# A nanobody on the surface of a Fur family regulator

The starting nanobody covered a largely nonpolar patch between helices of a Fur family transcriptional regulator from Siphonobacter, along with a neighboring loop, part of a strand and the C-terminal tail. Nothing was measured in a lab: structures and outcomes alike were computer predictions.

Target sequence: MHSINHRIDAYCMERGIRKSIKRNQVATVLERIHESMDAEQVWLLLKKNHFQISIGAVYQALNWLVEHGFVEKQIQSDRKFIYQLSSSELNTSSVSGNEHSL

Starting nanobody: DVQLVESGGGLVQPGGSLRLSCAYSGSTSNIYEVDWYRQAPGKERELVAGIVSLGGLFADSTNYADSVKGRFTISRDSAKNTVYLQMNSLKPEDTAVYYCNAKSIRSGRTYDYWGQGTQVTVSS

Predicted structure:
């Protein structure tokens, strides 16, 4: 069982791409919630867990994750996008039990 | 649909202690945060304490209103789907109805669920 962070790190190593803790943390939130979220919701959850990050950096991380196939972007309403791990990543990210709930 | 039931309220003398419980049930899989709020008569509902669980690589995160720091402790028992508020060194100013609030996300929307509240009265 490999977390989304492990898969992103492996992907970056294979292609000579510099790692980013911001990308990894954004992806981890999407993995935990296992639901579509907008950028502000991702940002708020990261801040509630004491991770310092600007909303602009969240957008940059999400855009990178979409570009590289880890995240799918959908229009929820006029000019509002929601984000979720791609279907392949959701299936691979399965973890035993109810680790996604309080 | 999520149901929340608060319990543990009551009458206590200043300096005393109470432990509130918030049991949640129903469609609870996407609950990521549980908060305690309180509301005194004639006042707005205010956040008292909260606990956020993102799981995986994240430790639980707790936060407290300045007025209760060092006296109140929020905790959880995920096996029982219950969040607790331990209230020590109670003051008359803590008198209020205490509400449990749970937050979830589904399809880009945040959902808030509320219990009916439990009365806490701190008086001689």
């Amino acid at each position: 069982m490999h977390s989304i962070n492990h898969r992103i790190d492996a992907y970056c190593m294979e292609r000579g791409i510099r790692k980013s803790i911001k990308r990894n943390q954004v992806a981890t939130v999407l993995e935990r919630i296992h639901e579509s979220m907008d950028a502000e919701q991702v940002w708020l959850l990261l801040k509630k867990n004491h991770f310092q990050i600007s909303i602009g950096a969240v957008y940059q991380a999400l855009n990178w994750l979409v570009e590289h196939g880890f995240v799918e972007k959908q229009i929820q309403s006029d000019r509002k996008f929601i984000y979720q791990l791609s279907s392949s990543e959701l299936n691979t990210s399965s973890v035993s039990g109810n680790e996604h709930s309080l | 649909d999520v149901q929340l039931v608060e319990s543990g309220g009551g009458l206590v003398q200043p300096g005393g202690s109470l432990r509130l419980s918030c049991a949640y049930s129903g469609s609870t899989s996407n609950i990521y945060e549980v908060d305690w709020y309180r509301q005194a008569p004639g006042k707005e509902r205010e956040l008292v304490a909260g606990i956020v669980s993102l799981g995986g690589l994240f430790a639980d995160s707790t936060n407290y209103a300045d007025s209760v720091k060092g006296r109140f402790t929020i905790s959880r028992d995920s096996a029982k789907n219950t969040v607790y508020l331990q209230m020590n060194s109670l003051k008359p100013e803590d008198t209020a109805v205490y509400y449990c609030n749970a937050k979830s996300i589904r399809s880009g929307r945040t959902y808030d669920y509320w219990g009916q509240g439990t009365q806490v009265t701190v008086s001689s």

Positions are numbered sequentially along each chain, not by an antibody scheme. Every change was in the binder, and each mutant was compared with its parent, the best design up to that point.

## Target Q41, I33 and the tail

The first mutant changed I to Y at position 105 and R to L at 109, both in CDR3. I105 had rested against target M37 and Q41, while R109 grazed Q41 and Q76. It ranked lower, and no reliable pose emerged. Tyrosine may have been too large for the isoleucine's place.

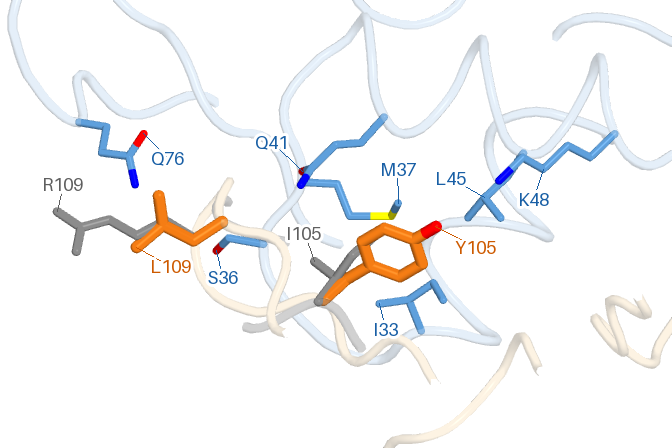
I to Y at 105 and R to L at 109 near target M37, Q41 and Q76, with old side chains gray, new ones orange and target residues blue. In every panel, a dashed line is a polar contact in that particular model; the text goes by what most predictions agree on, which may be fewer bonds.

Next, Y to R at position 32 in CDR1, where the ring lay on target I33 and L45, came with R to Y at the barely engaged position 109. The ranking hardly moved. The arginine kept I33 and hydrogen-bonded to the target's H100 backbone, and Y109 leaned on Q76, perhaps offsetting lost contacts with L45 and L102.

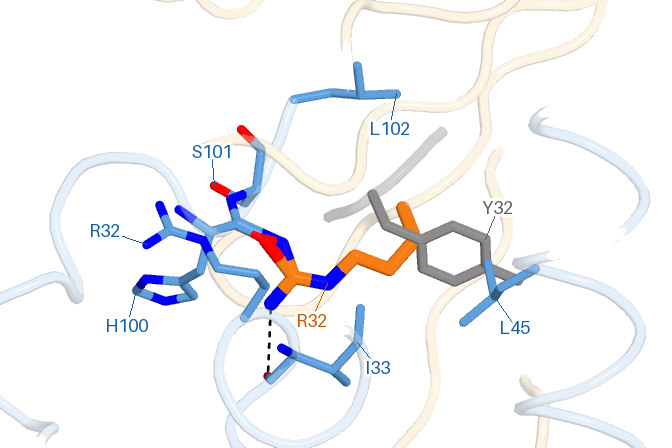
Y to R at 32 among target I33, L45 and H100.

S to L at position 53 replaced a CDR2 serine touching target L102, alongside R to T at 109. This was about as good a predicted binder as the parent. L53 found no steady partner and binder Y24 and V34 lost contacts with L102, suggesting some give at the tail.

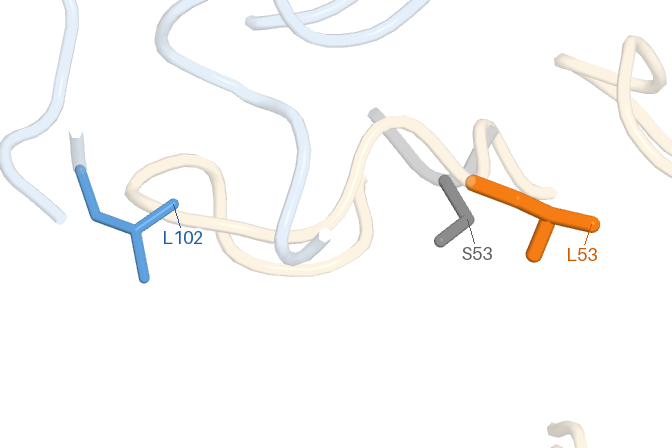
S to L at 53 beside target L102.

S to P at position 29 in CDR1 was paired with S to T at 104 in CDR3. S29 had brushed target H100 and S101, and S104 had no stable contact. The mutant ranked higher and became the parent. The P29 backbone hydrogen-bonded to target S101, and binder N30 to the target's I33 backbone. Proline may have steadied CDR1, though T104, still off the target, could have helped indirectly.

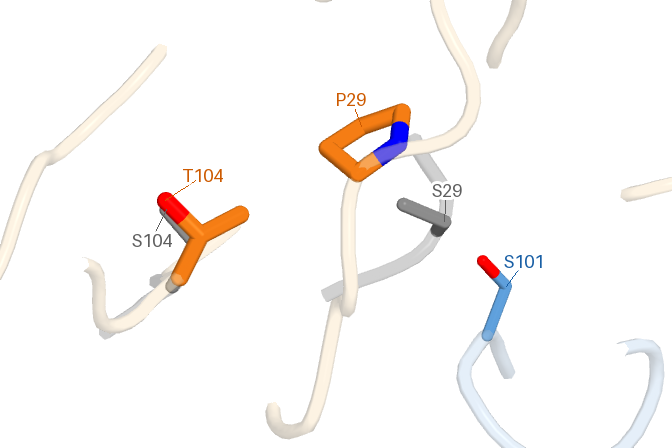
S to P at 29 and S to T at 104, with target S101.

## The loop at target E35 and S36

S to L at 53 returned with G to R at position 108, whose backbone had hydrogen-bonded to target S36 and Q41. The result was a far poorer predicted binder. R108 reached target Q41, Q76 and I82 but lost the S36 bond, and several L102 contacts vanished. Since L53 had been tolerated earlier, the likelier cause was losing glycine, which lets backbones approach closely.

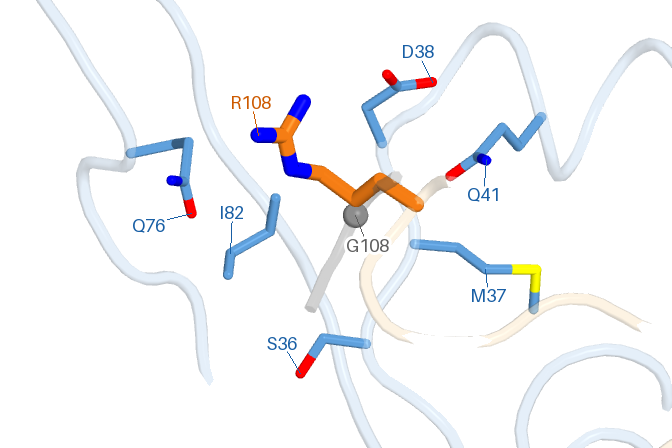
G to R at 108 near target S36, Q41, Q76 and I82.

Another mutant carried S to R at position 107 and R to N at the peripheral 109. The S107 backbone had bonded to target E35 and Q76. It ranked level with the parent. Those bonds survived, plausibly because they needed no particular side chain.

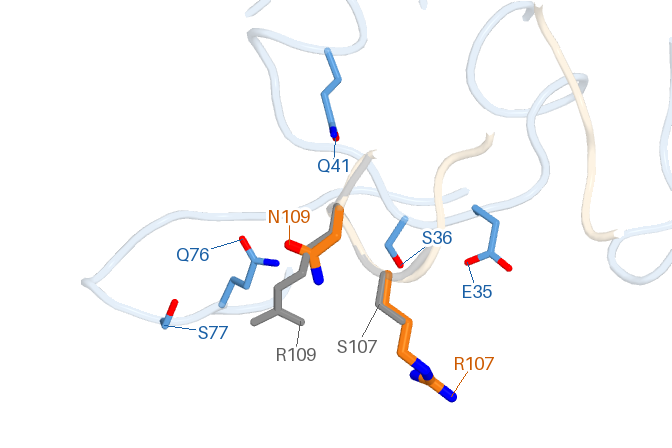
S to R at 107 and R to N at 109 near target E35, Q41 and Q76.

S to Y at position 53, beside target L102, accompanied R to Y at 106, which had formed a salt bridge with target E35. Predicted binding was essentially unchanged. Y106 still lay against E35, while Y53 spread over target R32, S101 and L102. Either the salt bridge mattered little or the new packing compensated.

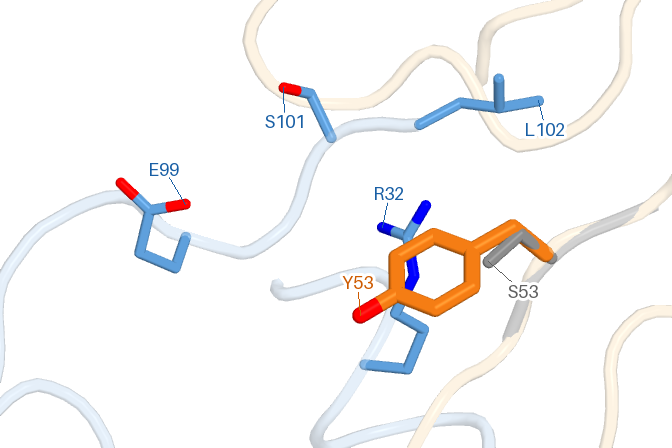
S to Y at 53 with target R32, S101 and L102.

## CDR2 and its neighbors around target R32

V to F at position 34 in CDR1 was combined with L to D at 54 in CDR2. V34 had touched target L102; L54 had packed against L45 and N49, its backbone bonded to target R32. The mutant ranked far lower. The pose shifted, F34 held no steady contact, and D54 touched only R32. A carboxylate probably suited the nonpolar site poorly, although the bulky phenylalanine may share the blame.

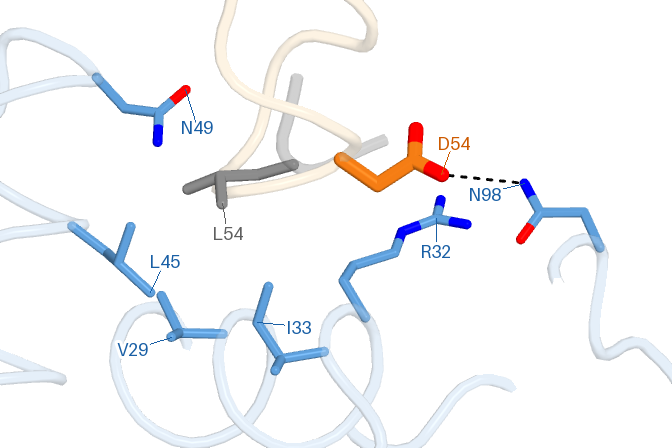
L to D at 54 among target R32, L45 and N49.

The same leucine was replaced by L to Q at position 54, together with N to D at 30, which had bonded to the target's I33 backbone. Again the ranking fell steeply, this time without a dependable pose. Both polar replacements at 54 were consistent with a need for nonpolar packing, though neither was tested alone.

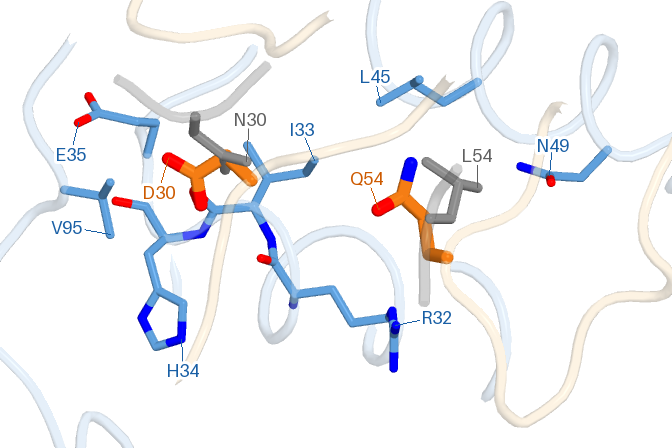
L to Q at 54 and N to D at 30 near target R32, I33 and L45.

S to G at position 53 and G to V at 55 altered residues that had touched target L102 and skimmed R32, respectively. This mutant was a poorer predicted binder. V55 pressed on R32, G53 barely reached L102, and binder L54 left target L45. Moving the glycine may have reshaped the loop around that leucine.

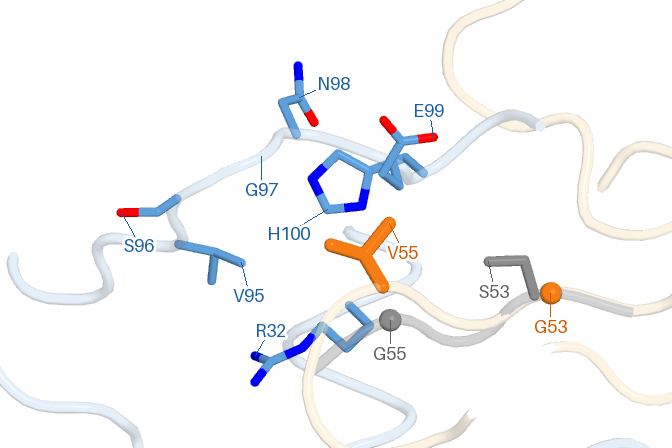
S to G at 53 and G to V at 55 near target R32 and H100.

V to Q at position 52, which had rested on target K48, came with S to G at 107, the backbone partner of E35 and Q76. It ranked below the parent. Q52 added a hydrogen bond to the target's L45 backbone and G107 kept its bonds, but binder I105 lost target Q41. Glycine may have loosened CDR3.

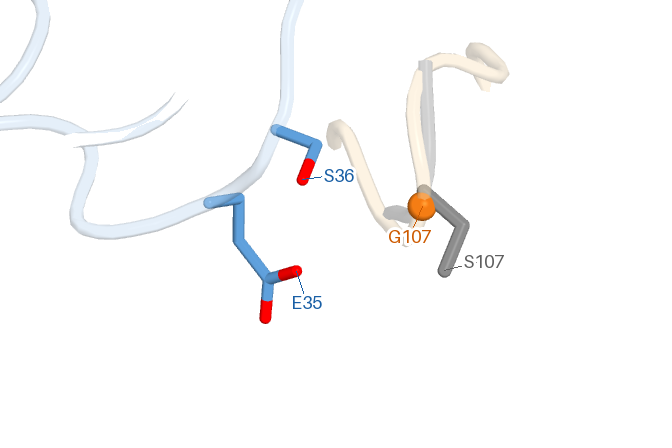
S to G at 107 beside target E35 and S36.

V to T at position 34 and S to R at 53 replaced residues that had both contacted target L102. Predicted binding weakened. Neither new residue held L102, and binder I31 and R76 lost contacts with it too. R53 also sat close to target R32, where repulsion may have added to the cost.

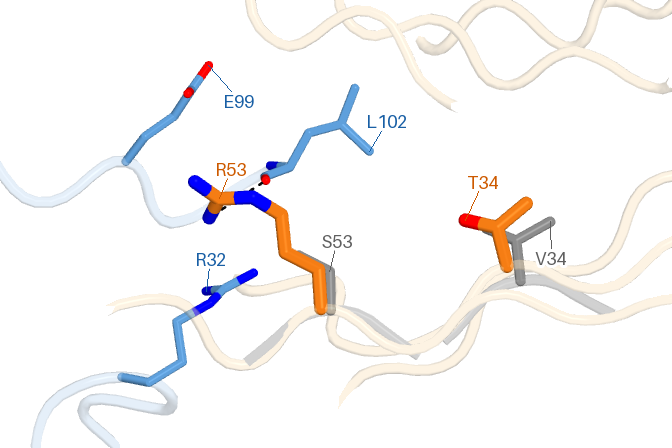
V to T at 34 and S to R at 53 near target R32 and L102.

## The helix faces at target I33, Q41 and T28

Y to F at position 32, over target I33 and L45, was joined by I to R at 105, over M37 and Q41. The mutant ranked much lower and had no trustworthy pose. Removing a hydroxyl was the milder change, so a long, charged residue at 105 seemed the likelier cause.

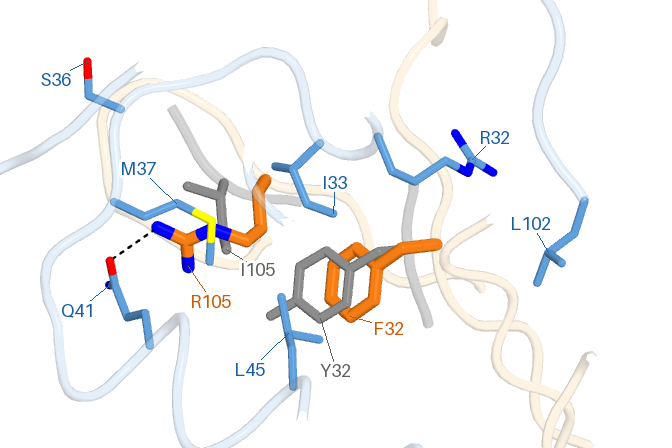
Y to F at 32 and I to R at 105 near target I33, M37, Q41 and L45.

R to L at position 109, which only skirted the target, reappeared with T to N at 110, a hydrogen-bond partner of target Q41. This better predicted binder became the parent. N110 kept the bond and L109 stayed peripheral, so the contacts did not explain the gain. It did suggest that Y105 had been the first mutant's problem.

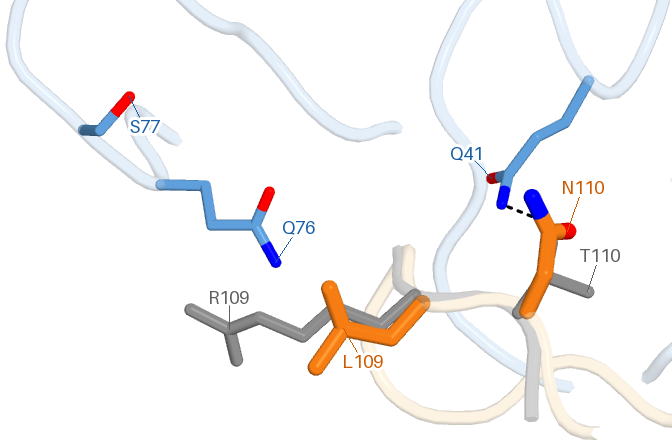
R to L at 109 and T to N at 110 beside target Q41 and Q76.

N to K at position 30 was paired with L to I at 57 in CDR2. N30 had engaged target I33, while L57 had lightly touched N5, N24, Q25 and T28. The mutant ranked higher, and both changes were carried forward. I57 settled on target T28, binder P29 on E35, and binder L54 on I33 instead of N49. Improved packing may have outweighed placing K30 near the like-charged target R32.

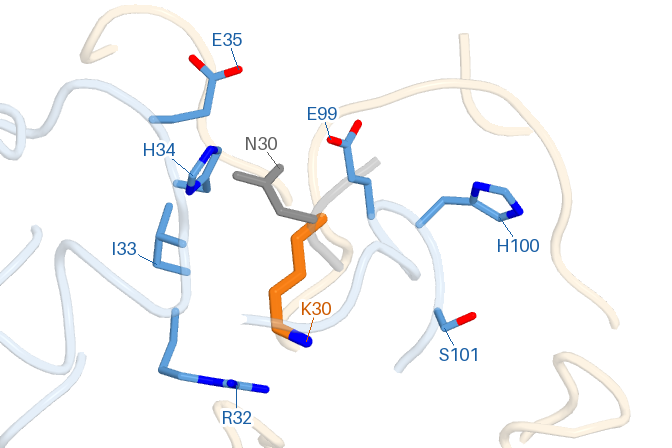
N to K at 30 near target R32, I33 and E35.

## CDR1 and CDR2 beside the tail

T to H at position 28 and G to Y at 55 changed residues that had barely met target E99 and R32, respectively. The ranking dropped. H28 only grazed target S101, but Y55 packed along H100 to L102 and bonded to the L102 backbone, while binder F58 traded target F51 for Q25. As with valine, a side chain at 55 may have disturbed CDR2.

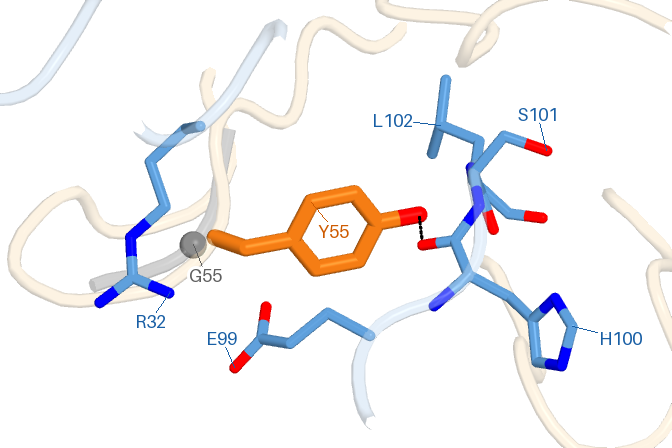
G to Y at 55 with target R32, H100, S101 and L102.

S to T at position 27, which had no lasting contact, came with Y to K at 32, over target I33 and L45. This was a much poorer predicted binder. K32 retained both contacts but lay near target K48. Arginine had been tolerated here while reaching toward H100, so the placement of the charge may have mattered more than the charge itself.

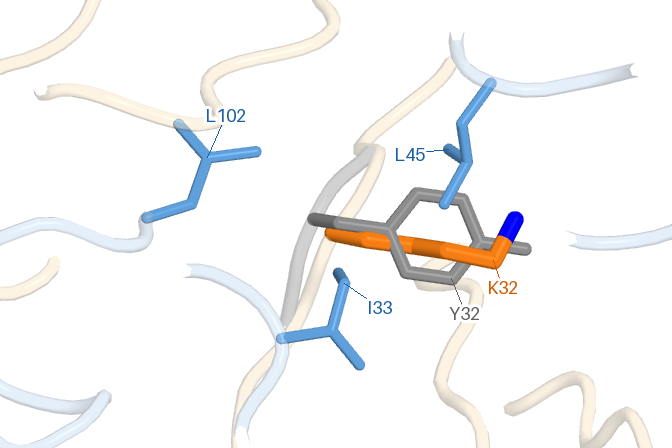
Y to K at 32 against target I33 and L45.

S to K at position 53, next to target L102, was combined with S to G at 107, whose backbone held E35 and Q76. The mutant ranked lower. Both positions kept those contacts, though binder P29 left target E35. The cause was unclear, but both G107 and a positive residue at 53 had appeared in earlier declines.

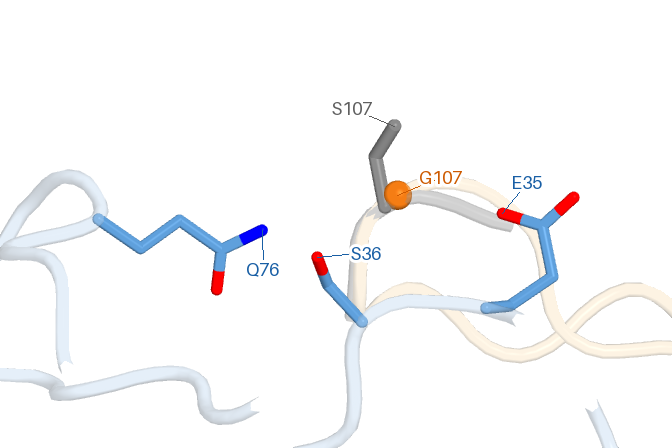
S to G at 107 near target E35, S36 and Q76.

## The whole interface

The best design ranked far above the start and had a confidently predicted interface. It carried P29, K30, I57, T104, L109 and N110.

Final nanobody: DVQLVESGGGLVQPGGSLRLSCAYSGSTPKIYEVDWYRQAPGKERELVAGIVSLGGIFADSTNYADSVKGRFTISRDSAKNTVYLQMNSLKPEDTAVYYCNAKTIRSGLNYDYWGQGTQVTVSS

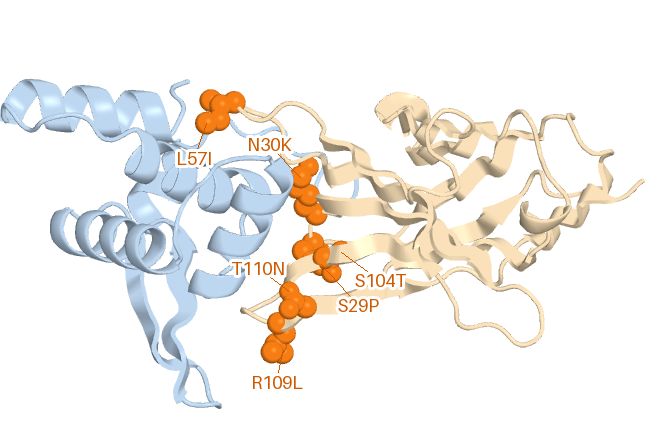
The final complex, with the target pale blue, the binder pale orange and side chains differing from the start as orange spheres.

Because changes came in pairs, preferences at single positions remain inferences. The predictions favored nonpolar packing on the target's helices: binder Y32 and L54 on I33 and L45, I57 on T28, F58 near V29, L46 and F51, and I105 on M37 and Q41. Binder Y24, I31 and V34 held the tail's L102, and binder E33 paired with target K48.

Along the target's E35–S36 loop, they favored backbone hydrogen bonds from positions 107 and 108, with glycine at 108, supported by asparagine at 110 bonding to target Q41. Proline suited position 29, and 109 accepted varied side chains. They disfavored polar residues at 54, larger ones at 105, replacing V34, G55 or G108, glycine at 107, lysine at 32 and positive charge at 53. Added contacts often failed to help when the established packing or backbone bonds were disturbed.